Designing a minibinder against an Actinomycetes glyoxalase

The starting design was a 93-residue minibinder modelled against a glyoxalase from Actinomycetes. All structures and binding effects described here were predicted by computation, and none was measured.

Target sequence: MIFARDPETSCRWYTEHVLRLESTALQVDSGFWFVEVDGVEIGFHPADDERNPFGASVVAYFATGNLSTHREELLAAGARHHRGPLVIDGGRSICQLVDPFGGIFGLDGPP

Starting design: HRFRFDDPDALHRAPVVRQDDGRPVADVVVRDDGTVSVLVNGREVEREAPDIFQRFLKRPGVSVSAVVDDGIALILARKGNLSLSANFDLRAQ

Predicted structure:
Amino acid sequence: MIFARDPETSCRWYTEHVLRLESTALQVDSGFWFVEVDGVEIGFHPADDERNPFGASVVAYFATGNLSTHREELLAAGARHHRGPLVIDGGRSICQLVDPFGGIFGLDGPP
Amino acid sequence: HRFRFDDPDALHRAPVVRQDDGRPVADVVVRDDGTVSVLVNGREVEREAPDIFQRFLKRPGVSVSAVVDDGIALILARKGNLSLSANFDLRAQ
Repeated sequence: MIFARDPETSCRWYTEHVLRLESTALQVDSGFWFVEVDGVEIGFHPADDERNPFGASVVAYFATGNLSTHREELLAAGARHHRGPLVIDGGRSICQLVDPFGGIFGLDGPP
Repeated sequence: HRFRFDDPDALHRAPVVRQDDGRPVADVVVRDDGTVSVLVNGREVEREAPDIFQRFLKRPGVSVSAVVDDGIALILARKGNLSLSANFDLRAQ
């Protein structure tokens, strides 16, 4: 699902900073790095140079209990701003960030 | 958070609103097969969502919402602690 030039480093960064899990949650099987969120495996795959980030591209968002605080922590950990925060229904907001490896992801939760 | 499984013509329909004033500028319709249509000023702009987004929409308990930012509609599908969005460029109209 997430593409990166260095799948191991990317998977480790997300596990530590986005999911805020111990390094023991980091998993690899037959050279494929992944981490599990609510029964869903998030795989980290080598990037393809021909990926188009606009138009019909899909962005994944991870739940957070405090979007504003978590976003600031991610910026301090090497992420960059991309979009938002945007208010959505149900008292939640989203934002999009660029991870240190150039990938776009998001947060979803109360501000 | 439960998706309605007994609605054979089930369509998610939501207004697409501007962030700065909350004004609806379009409607989004999502069908059970994962196809997504956006209606702007009575004109339907039909776009196929990426396969991963369509498969995610078919999961039980997925909720749909939409927001527009800078002329791009973001159609969000949420289940539990994971959400996906797909972009629809409204500026092409």

Strand 7 of the binder paired with a target strand, S83 and S85 forming backbone hydrogen bonds with target Y61 and V59. In the preceding loop, binder N81 extended this pairing to target A63 and also hydrogen-bonded to target D38. Binder L82 rested against target V40 and F62, and binder L84 against target V58 and A60. Binder strands 5 and 6 covered the region around target R83, L86, I88 and I94, where binder D69 formed a salt bridge with R83.

Each design below carried mutations in the binder and was compared with the parent sequence, meaning the best design up to that point.

1. Q19M+L84Q+S85A+N87W was predicted to weaken binding severely. In the parent sequence, loop residue Q19 lay against target L86 and V87, while on strand 7, L84 covered target V58 and A60, S85 hydrogen-bonded to target Y61, and N87 grazed the surface. The mutant could not be placed reliably, so its contacts were unknown. A polar glutamine on a nonpolar patch, a missing hydroxyl or a bulky tryptophan could each have contributed.

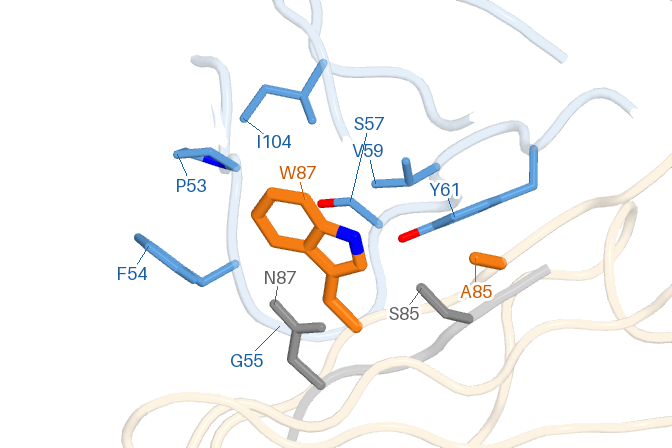
S85A and N87W are shown with old side chains in gray, new ones in orange and target residues, including S57, V59 and Y61, in blue. Throughout, dashed lines are the polar contacts of just the one model drawn; some don't hold up in repeat predictions, and the text doesn't count them.

2. E48P+I52S+S83A+N87T left predicted binding about the same. Position 48, on strand 4, had no lasting target contact, and serine at 52, in helix 1, only brushed target V58 where isoleucine had packed. On strand 7, A83 lost the hydrogen bond to target D108, while T87 gained a backbone bond with target S57. Binder R78 also formed a salt bridge with D108. These changes may have been small or may have cancelled.

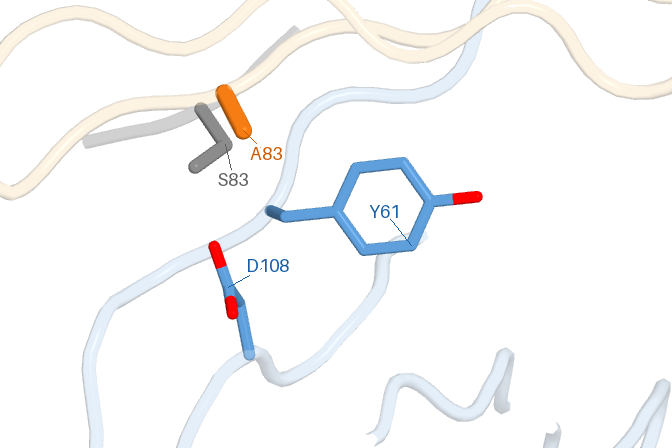
S83A is shown with target Y61 and D108.

3. I52V+L74K+R78S+S83A was expected to be a much weaker binder. V52 still met target V58, but on strand 6, K74 moved from target R83 to L86, and S78 scarcely reached target R92. A83 kept only its backbone bond to target Y61. The salt bridge from binder D69 to R83 and the hydrogen bond from binder S85 to Y61 both disappeared. A lysine near the positive R83 may have unsettled this region, although it was never tested alone.

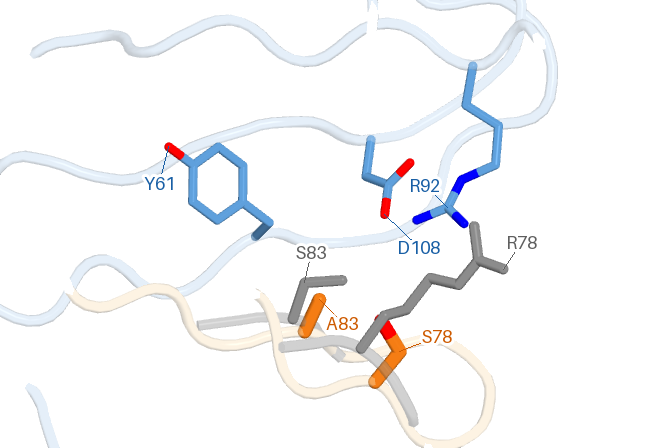
S83A and R78S are shown with target Y61, R92 and D108.

4. S83A alone was computed to be roughly neutral. Alanine preserved the backbone pairing and packing with target Y61 but had no hydroxyl to offer target D108. Binder R78 again formed a salt bridge with that aspartate, which may have compensated.

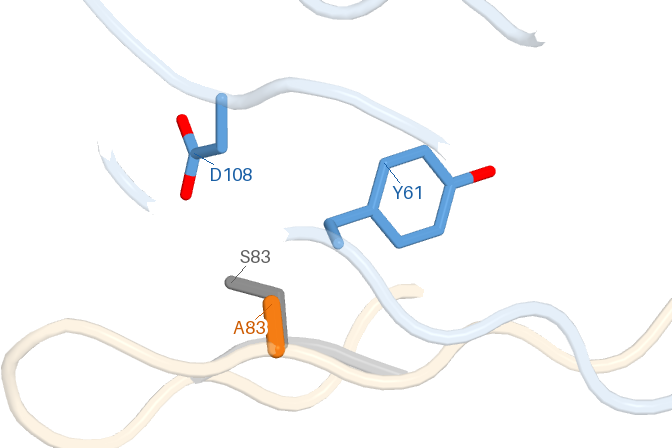
Target Y61 and D108 appear beside S83A.

5. V38I made little difference to predicted binding. This strand 3 position had no persistent target contact with either side chain. Elsewhere, binder Q19 gained a backbone-to-backbone bond with target V87, without evident benefit.

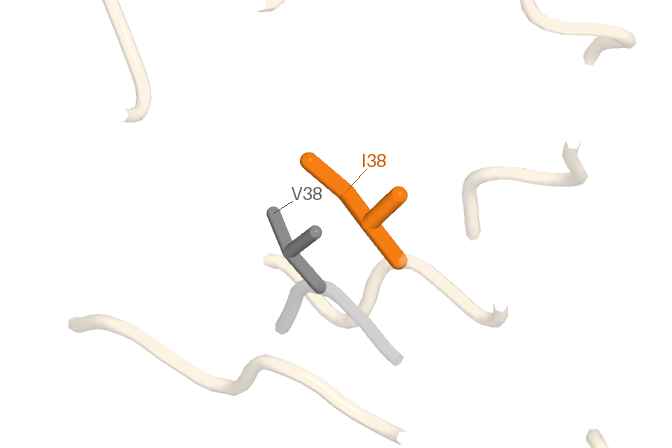
V38I is shown with no target residue near enough to draw.

6. With N87T alone, binding was expected to stay essentially unchanged. Asparagine had only skimmed target S57 and R83, whereas threonine made a backbone hydrogen bond with S57. Threonine generally suits strands, but the longer pairing brought no clear advantage, and the starting design remained the parent sequence.

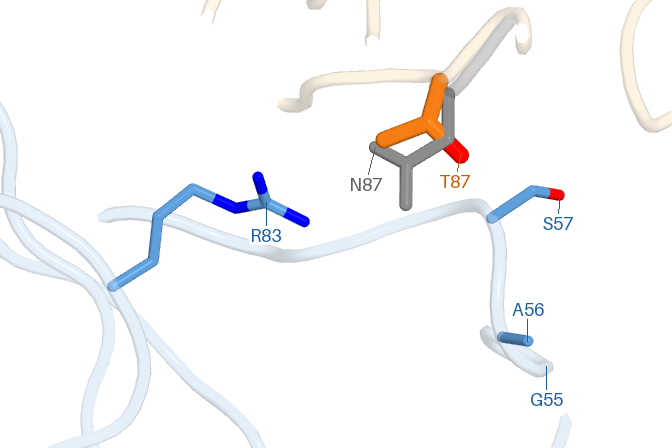
N87T is shown with target G55, A56, S57 and R83.

7. F88V was predicted to strengthen binding and was carried forward. Neither residue at this strand 7 position held a steady contact with the target, so the contacts did not explain the gain. One possibility is that valine, a β-branched residue that favors extended backbones, supported the shape of the pairing strand.

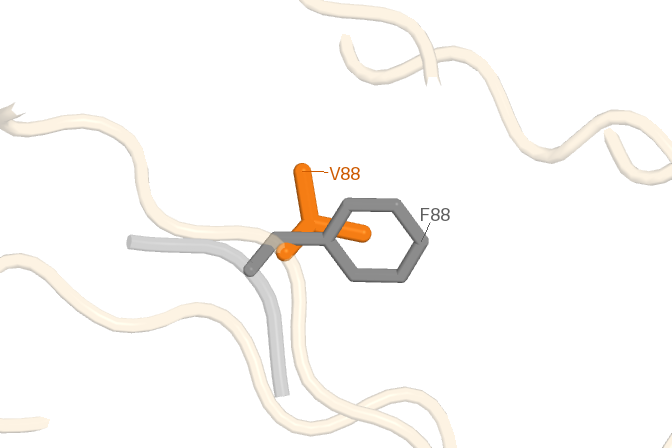
F88V is shown with no target residue within drawing range.

8. A86V, also on strand 7, was predicted to boost binding and joined F88V in the parent sequence. Alanine had lightly touched target S57, and valine lightly touched both S57 and V58. So small a change in contact offered little explanation, and valine's preference for strands may again have mattered.

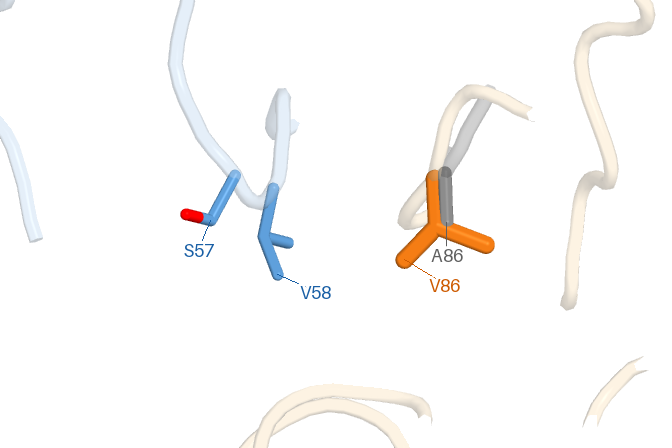
A86V is shown with target S57 and V58.

9. F53S+D69S+I72V+L74N was computed to be strongly unfavorable. In the parent sequence, D69 had formed the salt bridge with target R83, L74 had packed against that arginine, and I72 had lain at its edge. F53, in helix 1, had grazed target V58. No dependable binding arrangement emerged for the mutant. Removing both the charge and the nonpolar support around R83 was a plausible cause, but the mutations' effects could not be separated.

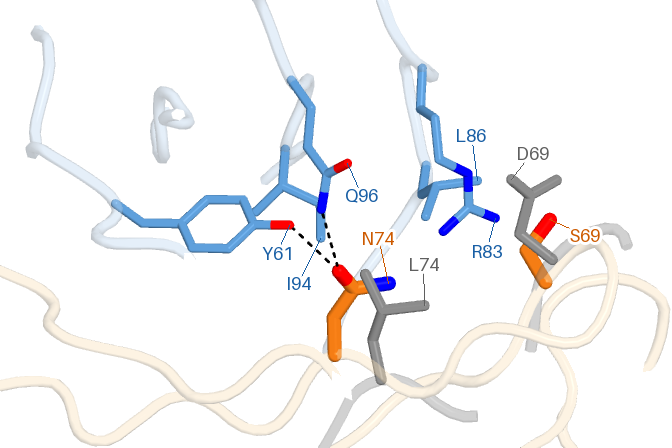
L74N and D69S are shown with target residues including R83, L86 and I94.

10. N81Y was predicted to diminish binding. Tyrosine kept the loop's backbone pairing with target A63 and leaned on target V37, but the hydrogen bonds to target D38 were gone. Neighboring binder L82 also lost its packing on target V40 and I42. The large ring appeared to cost both the polar contacts and the fit of the adjacent leucine.

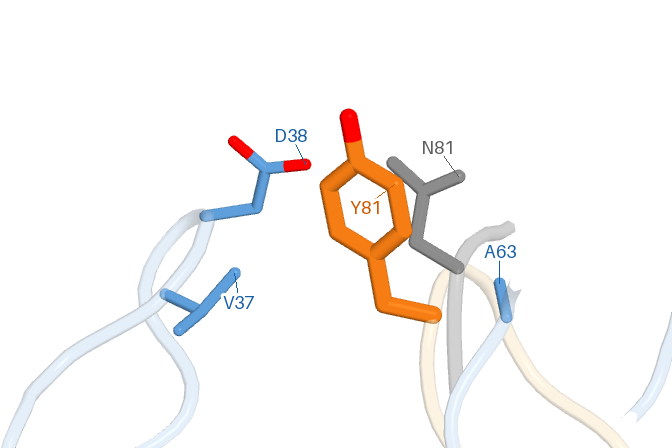
N81Y is shown with target V37, D38 and A63.

11. E48P had no appreciable effect on computed binding and was not kept. Neither glutamate nor proline engaged the target steadily. Proline often disrupts strands because it lacks a backbone NH, but this site on strand 4 seemed to tolerate it.

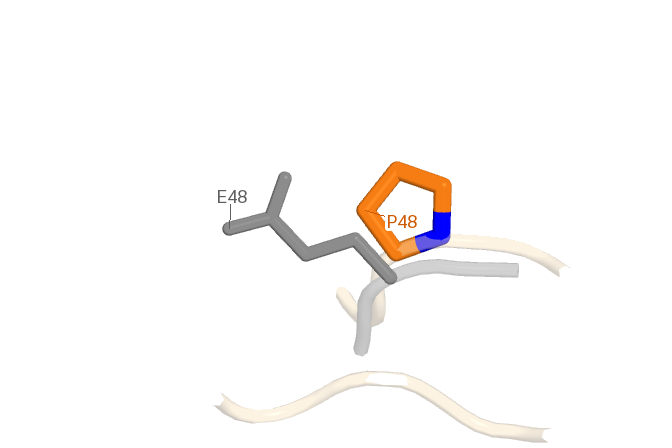
E48P is shown without target residues, none being close enough to draw.

12. D69L was expected to give a weaker binder. On strand 5, aspartate had paired with target R83 and packed against target L86, whereas leucine made only glancing contact with either. Binder L74 also lost its hold on R83. As a single mutation, this suggested that a negative charge served better here than added nonpolar surface.

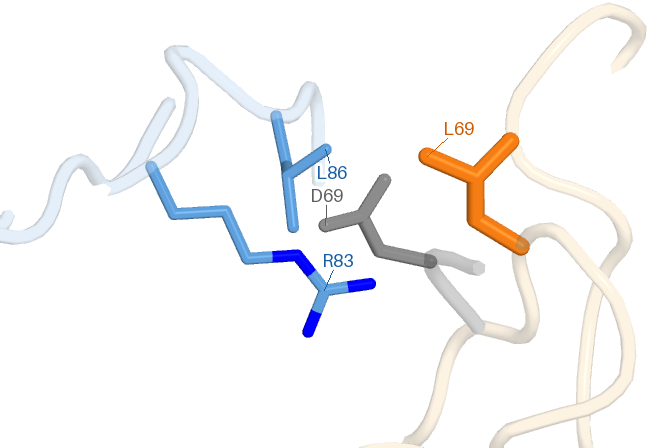
D69L is shown with target R83 and L86.

13. P50R+N81V+L82A+L84V was predicted to weaken binding greatly. Loop residue R50 still lay against target V58, and V81 kept the pairing with target A63 but lost the bonds to target D38. A82 no longer reached target V37, V40 and I42, and V84 gave up firm packing on target V58 and A60. Shortening both leucines probably left these nonpolar surfaces poorly covered, although the loss at position 81 could also have contributed.

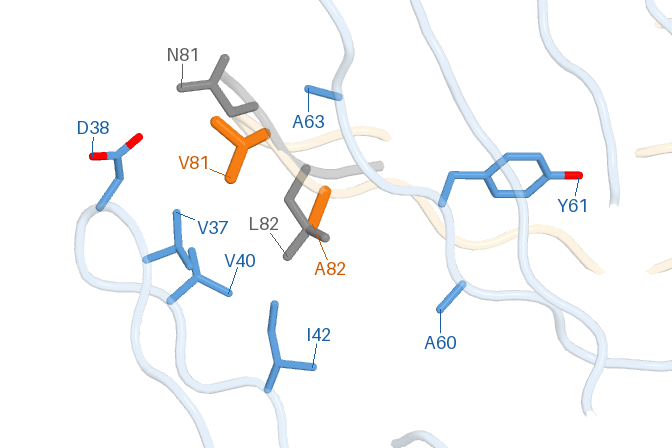
N81V and L82A are shown with target residues including V37, D38, V40, I42 and A63.

14. N81R was computed to be unfavorable. Arginine retained the backbone bonds to target D38 and A63, added packing on target V37, and replaced asparagine's side-chain hydrogen bond to D38 with a salt bridge. These contacts did not account for the decline. Taken with N81Y, the result suggested that this loop preferred a compact polar residue, even over one of complementary charge.

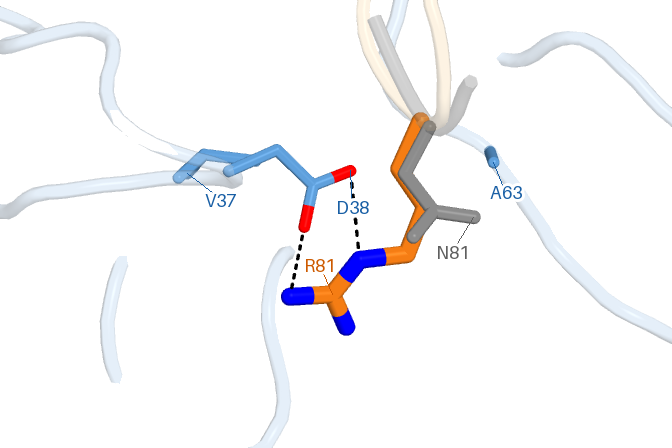
Target V37, D38 and A63 appear beside N81R.

15. I52S+S65N+D69E+K79Y was expected to be a stronger binder, and all four mutations entered the parent sequence. S52 loosened the contact with target V58, but on strand 5, N65 packed against target I88, which serine had hardly reached. E69 preserved the salt bridge with target R83 while losing the packing on target L86. On strand 6, Y79 covered target D38 and V40, where lysine had only brushed D38. Nearby, binder L74 shifted from target R83 to I94, and binder L76 from target I94 to I88. Broader packing with the charge pair intact may explain the gain, but no mutation could be credited individually.

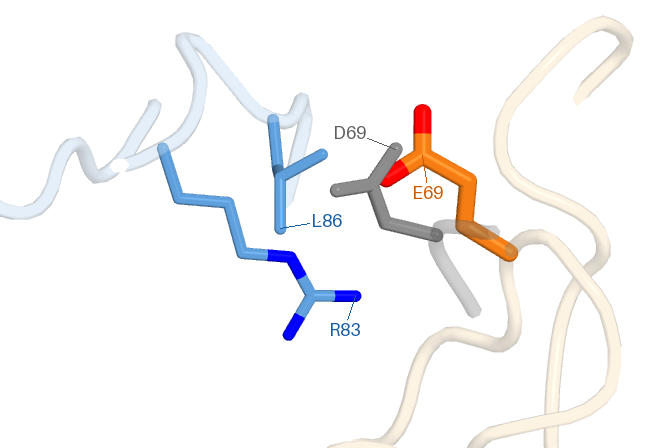
D69E is shown with target R83 and L86.

16. L82R was predicted to weaken binding. Leucine had nestled among target V37, V40, I42 and F62, whereas arginine found no stable contact. Binder R59 and Y79 also lost their packing on target V40. This hydrophobic patch presumably offered nothing to offset the cost of burying a charge.

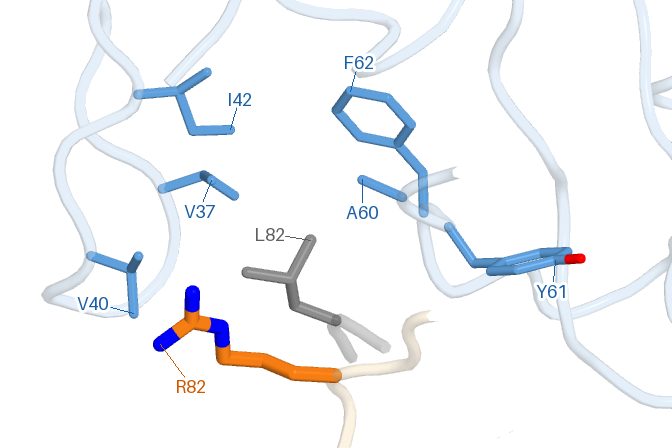
L82R is shown with target residues including V37, V40, I42 and F62.

17. S52A+I72V+L76M+S83G was predicted to diminish binding sharply. Positions 52 and 72 stayed at the margins of the interface. M76 kept leucine's contacts with target Y61 and I88 and reached further, to target I94 and D108. G83 retained the backbone bond with Y61 but lost the packing on it and the hydrogen bond to D108. Since alanine had been tolerated at 83 in an earlier parent sequence, glycine's flexibility and lack of a side chain were plausible causes, though the other mutations could not be excluded.

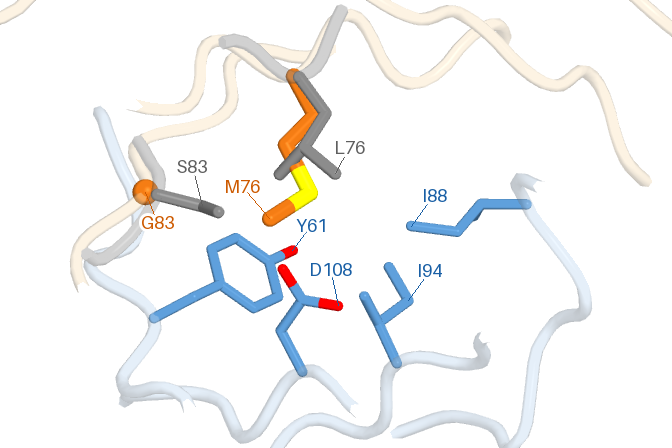
L76M and S83G are shown with target Y61, I88, I94 and D108.

Design 15 was the best overall. It carried I52S+S65N+D69E+K79Y+A86V+F88V, had a confidently modelled interface, and was predicted to bind far more strongly than the starting design.

Final design: HRFRFDDPDALHRAPVVRQDDGRPVADVVVRDDGTVSVLVNGREVEREAPDSFQRFLKRPGVSVNAVVEDGIALILARYGNLSLSVNVDLRAQ

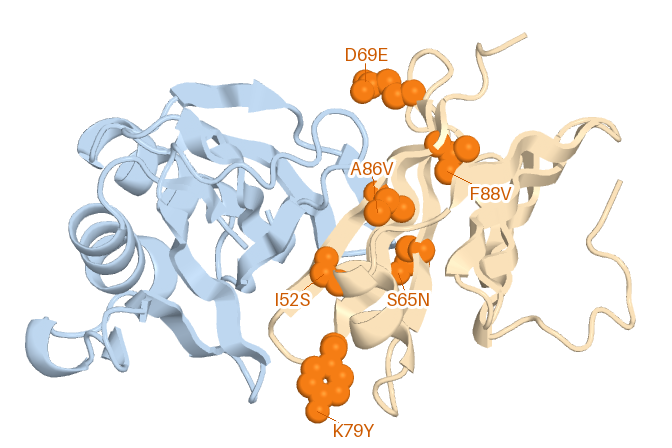
The final complex is shown with the target in pale blue, the binder in pale orange and the side chains that differ from the start as orange spheres.

For this target, the predictions favored a binder whose backbone at 81, 83 and 85 paired with target A63, Y61 and V59. Along that stretch they favored a compact asparagine at 81 for target D38, leucine at 82 for the patch of target V37, V40, I42 and F62, and serine or alanine at 83. Leucine at 84 covered target V58 and A60, although it was replaced only alongside other mutations. Valines at 86 and 88 helped despite little or no direct contact.

On the neighboring strands, the predictions favored an acidic residue at 69 opposite target R83, and the best design kept leucines at 74 and 76 against target I94, Y61 and I88. Binder N65 and Y79 widened the packing as part of a favorable combination. The predictions argued against large side chains at 81, arginine at 82 and loss of the negative charge at 69. With less certainty, because the mutations came in groups, they also argued against shorter side chains at 82 and 84, polar ones at 74 and 84, and glycine at 83.